# Substitutions in an antibody against the Aeropyrum pernix SUI1 homolog

The antibody Fv covered a mostly helical surface of the protein translation factor SUI1 homolog from Aeropyrum pernix. There, leucine, valine and phenylalanine side chains formed a nonpolar patch bordered by lysines and glutamates.

Target sequence: MMDESLCGGLPPEICEQLSVEEQIIKIRLEKRRFGREVTIIEGINEKEFNLKKLASTLKSRLATGGTAKNGRIELQGDHRHRVKKILVELGFPEENITIID

Starting antibody: VH: QVQLVESGGGVVRPGRSLRLSCAASGFTFEDYAMNWVRQAPGKGLEWVAYISIGSFFKYYRDSVKGRFTISRDDSKNTLYLQMNSLRTEDTAVYYCARFYIRVTESDHIISRFDVWGLGTTVTVSS VL: DIVMTQSPLSLSVTPGEPASISCRSSQSLLNSDGNSALDWYLQKPGHSPQLLIYLASNRYSGVPDRFSGSGSGTEYTLKISRVEAEDVGVYYCMQSLKFPWTFGQGTKLEIK

The two are predicted to dock like this:
């Protein structure tokens, strides 16, 4: 939940809606042992979204494994560009999504 | 064959509540973002609310934030609008509208309201 | 909010003659892909709105080719090359680039 002082005293539901519009979603690749690659999605406020449900949707559409924890979604493989497409189709503002190399 | 049918409109006093429903048929409802758009008597179209696939996002015009709640039940192919604390300026025909959005292989975004319901009338008067 | 301004607000046209409707946005409607998030809708008397043009210039399925859309950035035009009696109604432009999504005021097209 956003700090009330950062939201200027707005009701929590309205404050959460404003923070969605301000969210910056970062999609990056992380290299792990044995040459494995993991796509990391971060910057999503888990108070506004059910990260486990979103991770499940992404895993299904990408036919891959993954998990949601610690405010992040991890997906096996390099899916950075496909993840951006799916997030835009789900309603994330494109200008708030950044792919990081 | 693709069809959207709204219901639940009526005449109510200010401060009361109504719940609108939109029954969808002829397409895979859970694969589309859905919207409510309204039109006051003699006036233009005004977007009211949006709900994404999977209900991940809900967006509202400012004048209804905190009073209206959009929701969907994909198992019943039904979109809802819970309207609380109704005001006379909420008087309108309310349309259910399907929002098509796809990102092509070339990363182009294609979007549009491609299916509209018949509308249901809400009158808020004292 | 992105303000959408249509002109004219009312248009009276002799059948068979062309018609042109302008739509101006208070900020650019270009997506990062170069497409404009601008649609045109027609609401015939007593009916729900129907899609005519999406992404500024693409005709929706079943829309007659006498309808065409053009423009980019902040200025857009809907043209009807030869108006027919069935074209009567109110035309709206709409932007879907940023929430809240907004419509123009509407342009009422009538037959002389």

All structures and binding outcomes were computed, not measured. Numbering is sequential along each chain rather than following an antibody scheme. Antibody residues are marked heavy-chain or light-chain.

1. The first mutant changed heavy-chain phenylalanine 56 to methionine, glutamate 105 to proline and isoleucine 109 to histidine. The phenylalanine had rested on target Phe49, Lys53, Leu54 and Leu90, the glutamate had grazed target Lys85, and the isoleucine had touched target Val88. Versus the starting design, the incumbent until bettered, it was predicted to bind worse. No reliable pose emerged. Lost nonpolar packing may have contributed, but no substitution was isolated.

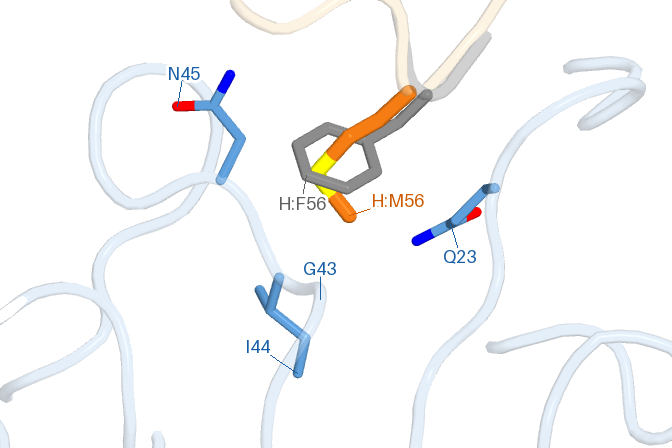
Heavy-chain phenylalanine 56 (gray) to methionine (orange), with the old binder overlaid on the new pose and target Gln23, Gly43, Ile44 and Asn45 in blue. Only one of the repeated predictions is pictured each time, with dashes for its possible hydrogen bonds; the text goes by what most predictions agree on, which may be fewer bonds.

2. This mutant combined heavy-chain phenylalanine 57 to proline and threonine 104 to aspartate with light-chain asparagine 31 to arginine. The phenylalanine had touched target Val20, Phe49, Leu90, Gly91 and Phe92, the threonine backbone had hydrogen-bonded to target Lys85, and the asparagine had lacked a steady partner. Predicted binding went down. The pose was uncertain, although proline could plausibly have distorted CDR-H2.

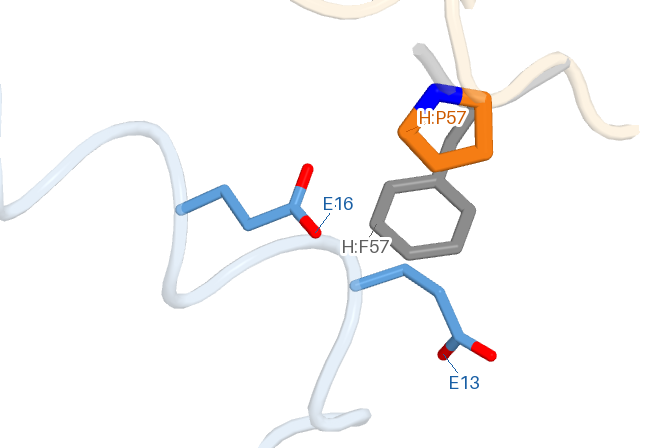
Heavy-chain phenylalanine 57 to proline, overlaid on the new pose beside target Glu13 and Glu16.

3. Heavy-chain glycine 54 to leucine, phenylalanine 56 to leucine and isoleucine 101 to lysine came together. The glycine backbone had hydrogen-bonded to target Lys53, the phenylalanine had covered the nonpolar patch, and the isoleucine had touched target Glu89. The modelled effect on binding was neutral, so the incumbent stayed. In a shifted pose, heavy-chain Leu56 kept only target Phe49, but heavy-chain Leu54 reached target Lys53, Leu54 and Thr57, perhaps compensating for the missing ring. The new lysine lay against target Val88 and Glu89.

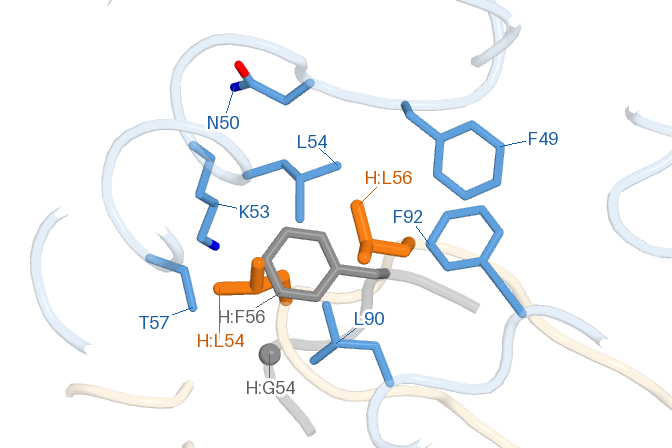
Heavy-chain glycine 54 to leucine and phenylalanine 56 to leucine, with target Phe49, Lys53, Leu54 and Thr57.

4. Heavy-chain phenylalanine 56 to glutamate and aspartate 107 to glutamine accompanied light-chain lysine 98 to tyrosine. The ring had sat on the nonpolar patch, the aspartate had brushed target Lys85, and the lysine had made no lasting contact. This mutant was expected to leave the antibody less able to bind. Its contacts could not be placed, but burying a carboxylate among leucines would probably be costly.

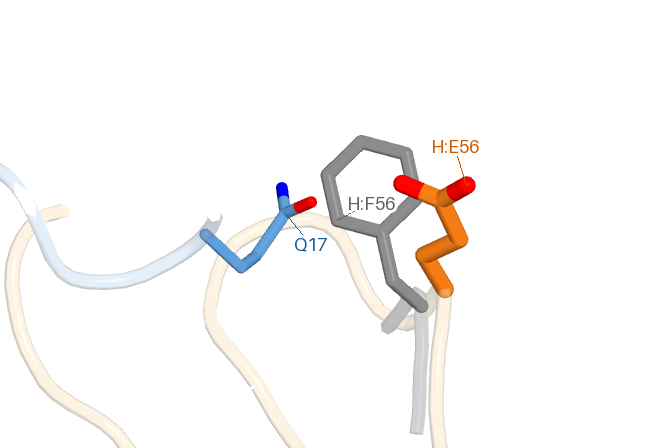
Heavy-chain phenylalanine 56 to glutamate, overlaid on the new pose beside target Gln17.

5. This mutant carried heavy-chain isoleucine 53 to valine, phenylalanine 57 to isoleucine and valine 103 to histidine. The first two positions had shared target Leu90, while the third had touched target Lys85, Val88 and Glu89. The computed verdict was an impaired binder. No dependable pose formed, possibly because both contacting heavy-chain loops were disturbed at once.

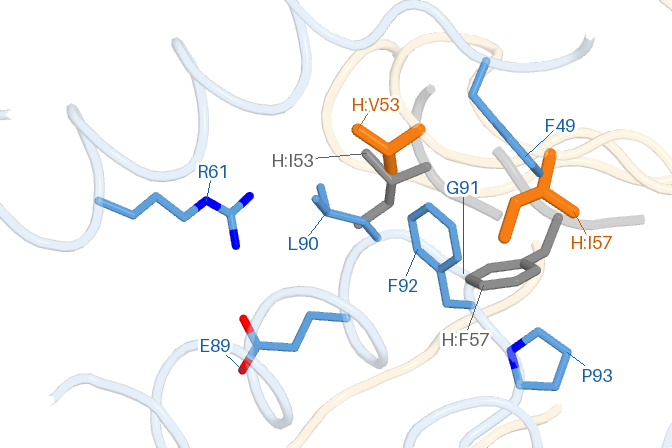
Heavy-chain isoleucine 53 to valine and phenylalanine 57 to isoleucine, with target Phe49, Leu90, Gly91 and Phe92.

6. Heavy-chain valine 103 to tyrosine was tested alone. Besides its side-chain packing, the valine had made a backbone hydrogen bond to target Glu89. Versus the incumbent, the mutant was predicted to bind equally well, and it was not kept. Tyrosine preserved those contacts, suggesting room for a larger residue. The pose shifted, with CDR-H2 gaining hydrogen bonds to the backbone of target Leu90 and Gly91 but losing contact with target Phe49.

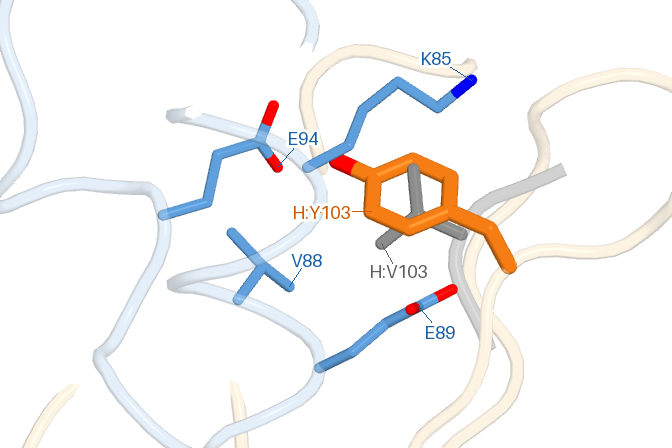
Heavy-chain valine 103 to tyrosine, with target Lys85, Val88, Glu89 and Glu94.

7. Heavy-chain phenylalanine 57 to threonine replaced the ring that had spanned target Val20, Phe49 and Leu90 through Phe92. Computed binding went down, and the pose was unresolved. A polar, beta-branched residue apparently suited this setting poorly, which did not establish that a ring was required.

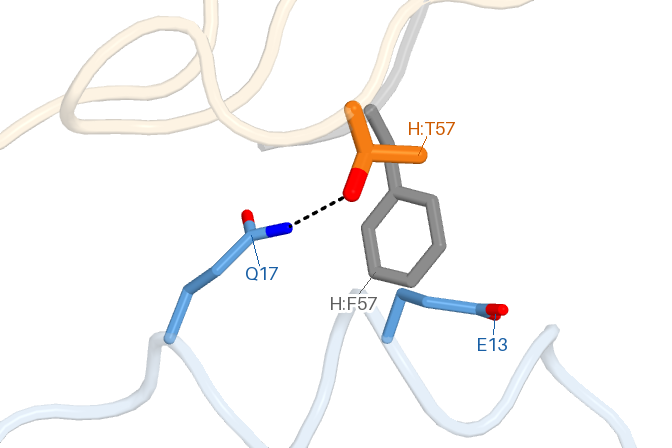
Heavy-chain phenylalanine 57 to threonine, overlaid on the new pose beside target Glu13 and Gln17.

8. Heavy-chain isoleucine 109 to asparagine was paired with light-chain lysine 98 to tyrosine. Only the isoleucine had made steady contact, with target Val88. The predicted effect on binding was detrimental. No trustworthy pose resulted. A small amide may cover valine poorly, though the light-chain substitution could also have been responsible.

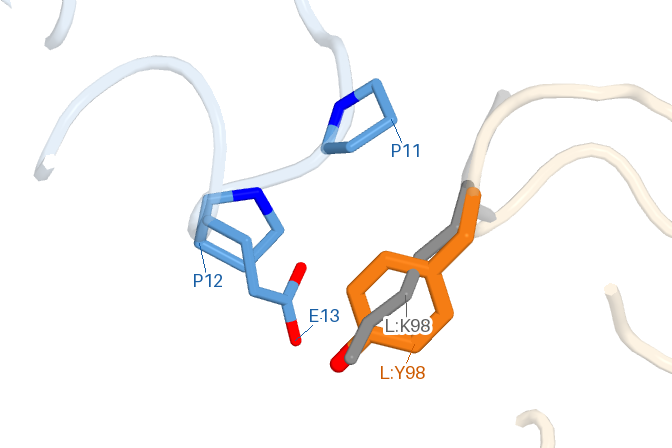
Light-chain lysine 98 to tyrosine, overlaid on the new pose beside target Pro11, Pro12 and Glu13.

9. Heavy-chain serine 106 to tyrosine enlarged a CDR-H3 residue that had no consistent target contact. By prediction, this probably left the antibody less able to bind, and the incumbent remained. The pose was uncertain, so contacts offered no explanation.

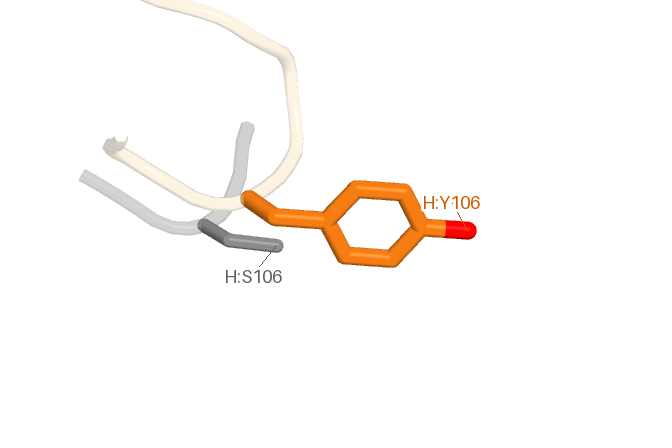
Heavy-chain serine 106 to tyrosine, overlaid on the new pose with no target residue close enough to draw.

10. Heavy-chain isoleucine 101 to lysine and isoleucine 109 to tyrosine replaced residues touching target Glu89 and Val88, respectively. The computed verdict was an equivalent binder, leaving the starting design as incumbent. Both new side chains met target Val88, and the tyrosine also touched and hydrogen-bonded to target Glu94. The lysine formed no salt bridge and heavy-chain Phe56 lost target Phe49, so gains and losses may have cancelled.

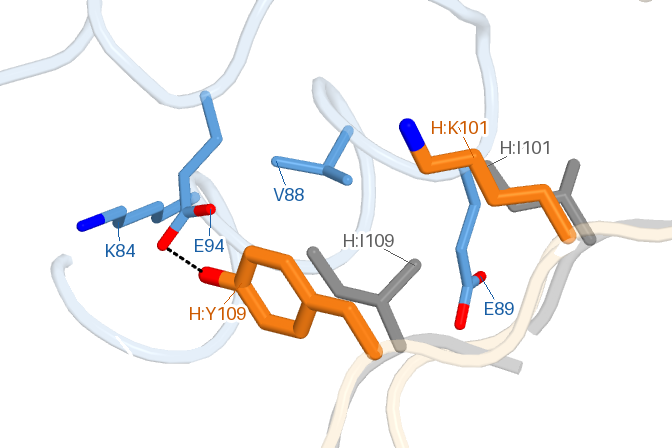
Heavy-chain isoleucine 101 to lysine and isoleucine 109 to tyrosine, with target Lys84, Val88, Glu89 and Glu94.

11. Heavy-chain phenylalanine 57 to alanine and phenylalanine 113 to methionine accompanied light-chain phenylalanine 99 to arginine. Only the first ring had steadily touched the target, on the nonpolar patch. Versus the incumbent, this mutant was predicted to bind far better, and it took over. The pose shifted: the alanine touched only target Gly91, the arginine grazed target Glu21, and the methionine had no steady contact. Heavy-chain Phe56 gained target Phe92, and heavy-chain Tyr59 gained target Glu21. Unlike proline, isoleucine or threonine, tiny alanine may have let CDR-H2 resettle, although its share of the gain could not be separated from its companions'.

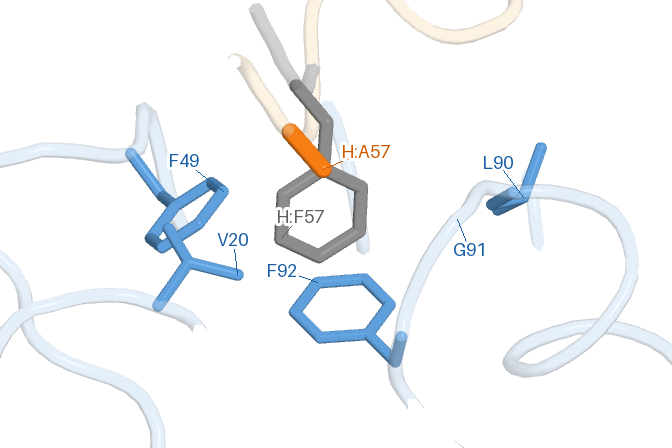
Heavy-chain phenylalanine 57 to alanine, with target Val20, Phe49, Leu90, Gly91 and Phe92.

12. The new incumbent received heavy-chain isoleucine 101 to glutamine and arginine 112 to tyrosine, plus light-chain leucine 97 to valine. Only the isoleucine had held a steady contact, with target Glu89. Predicted binding stayed put, and the mutant was set aside. The glutamine hydrogen-bonded to the backbone of target Val88. However, heavy-chain Tyr59 and Val103 lost packing against target Glu21 and Glu89, respectively, perhaps offsetting the new contacts.

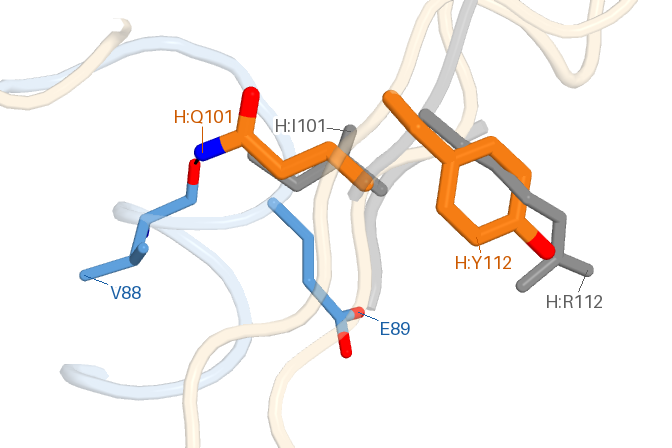
Heavy-chain isoleucine 101 to glutamine and arginine 112 to tyrosine, with target Val88 and Glu89.

13. Heavy-chain serine 52 to glycine joined heavy-chain isoleucine 101 to glutamine. The serine had hydrogen-bonded to the backbone of target Leu90, and the isoleucine had touched target Glu89. The modelled effect on binding was favorable, and both were carried forward. Glutamine again bonded to the target Val88 backbone, while glycine only skimmed target Leu90. Heavy-chain Tyr50 gained target Gly91, and heavy-chain Phe56 gained target Thr57. Glycine may have allowed a closer fit, but neither substitution was tested alone.

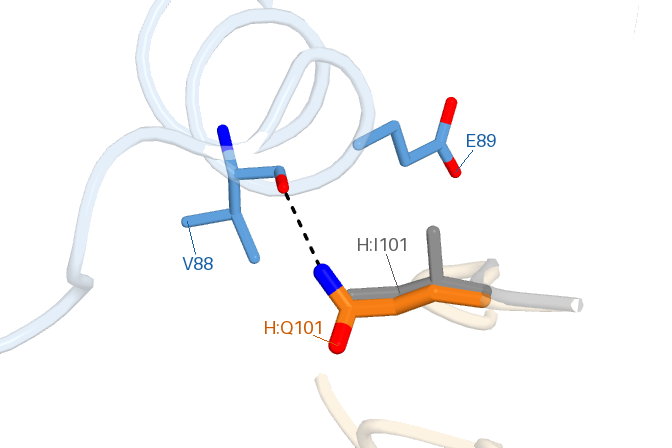
Heavy-chain isoleucine 101 to glutamine, overlaid on the new pose beside target Val88 and Glu89.

14. This mutant changed heavy-chain glycine 52 to leucine, serine 55 to valine and isoleucine 109 to leucine. The glycine had skimmed target Leu90, the serine had lacked a steady partner, and the isoleucine had brushed target Val88 and Glu94. The antibody was expected to be far less able to bind. No reliable pose remained. Leucine may have crowded a space that accommodated glycine or serine, though the other substitutions could have contributed.

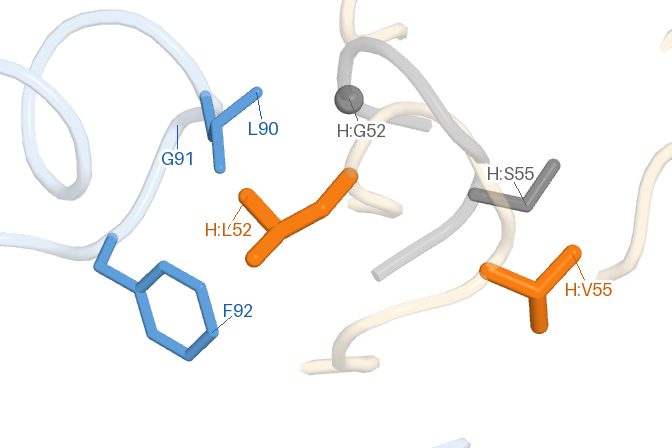
Heavy-chain glycine 52 to leucine and serine 55 to valine, with target Leu90, Gly91 and Phe92.

15. Heavy-chain serine 111 to threonine added a methyl group to a CDR-H3 residue without steady target contact. The computed verdict was a slightly improved binder, which became the incumbent. Threonine had no steady partner either, so contacts did not explain the gain.

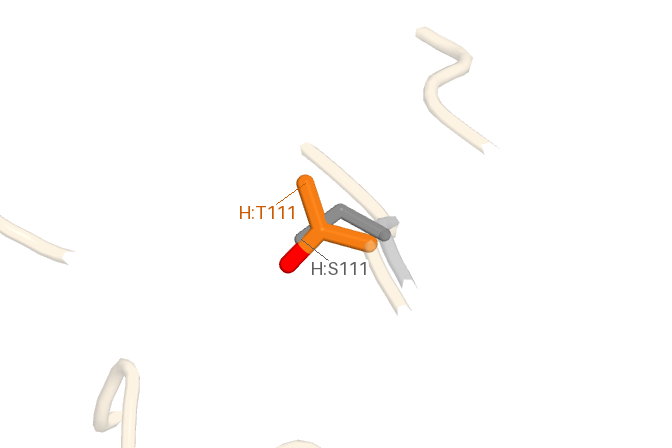
Heavy-chain serine 111 to threonine, with no target residue close enough to draw.

Mutant 15 was the best design, predicted to bind far better than the start. It had acquired heavy-chain Gly52, Ala57, Gln101, Thr111 and Met113, and light-chain Arg99.

Final antibody: VH: QVQLVESGGGVVRPGRSLRLSCAASGFTFEDYAMNWVRQAPGKGLEWVAYIGIGSFAKYYRDSVKGRFTISRDDSKNTLYLQMNSLRTEDTAVYYCARFYQRVTESDHIITRMDVWGLGTTVTVSS VL: DIVMTQSPLSLSVTPGEPASISCRSSQSLLNSDGNSALDWYLQKPGHSPQLLIYLASNRYSGVPDRFSGSGSGTEYTLKISRVEAEDVGVYYCMQSLKRPWTFGQGTKLEIK

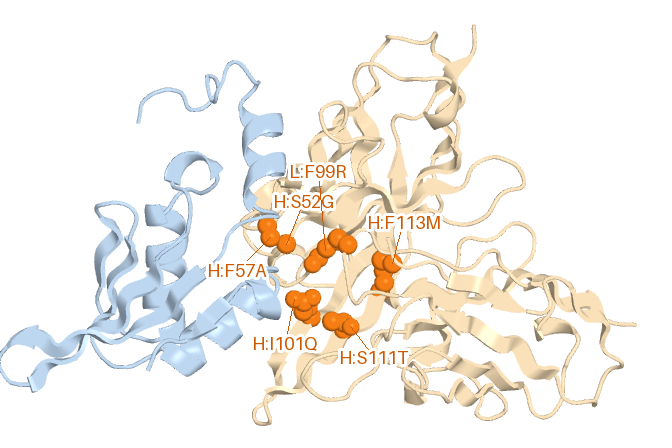
The final complex, with the target pale blue, the antibody pale orange and the substituted side chains as orange spheres.

In CDR-H2, the predictions favored nonpolar heavy-chain Ile53 and Phe56 over target Leu90, with the ring extending to target Lys53, Leu54, Thr57 and Phe92. Very small residues at heavy-chain 52 and 57 were favored in the combinations tested, with aromatic heavy-chain Tyr50 and Tyr59 meeting the target loop around Gly91.

In CDR-H3, they favored valine or tyrosine at heavy-chain 103 and isoleucine or tyrosine at heavy-chain 109, covering target Val88. Hydrogen bonds completed the modelled interface: the heavy-chain Gly54 backbone to target Lys53, heavy-chain Gln101 to the target Val88 backbone, heavy-chain Asp107 to target His81, and light-chain Ser32 to target Glu94.

The predictions disfavored threonine at heavy-chain 57 and probably tyrosine at heavy-chain 106. Less directly, combined mutants argued against bulk at heavy-chain 52, negative charge at heavy-chain 56, proline or isoleucine at heavy-chain 57, and asparagine or histidine at heavy-chain 109.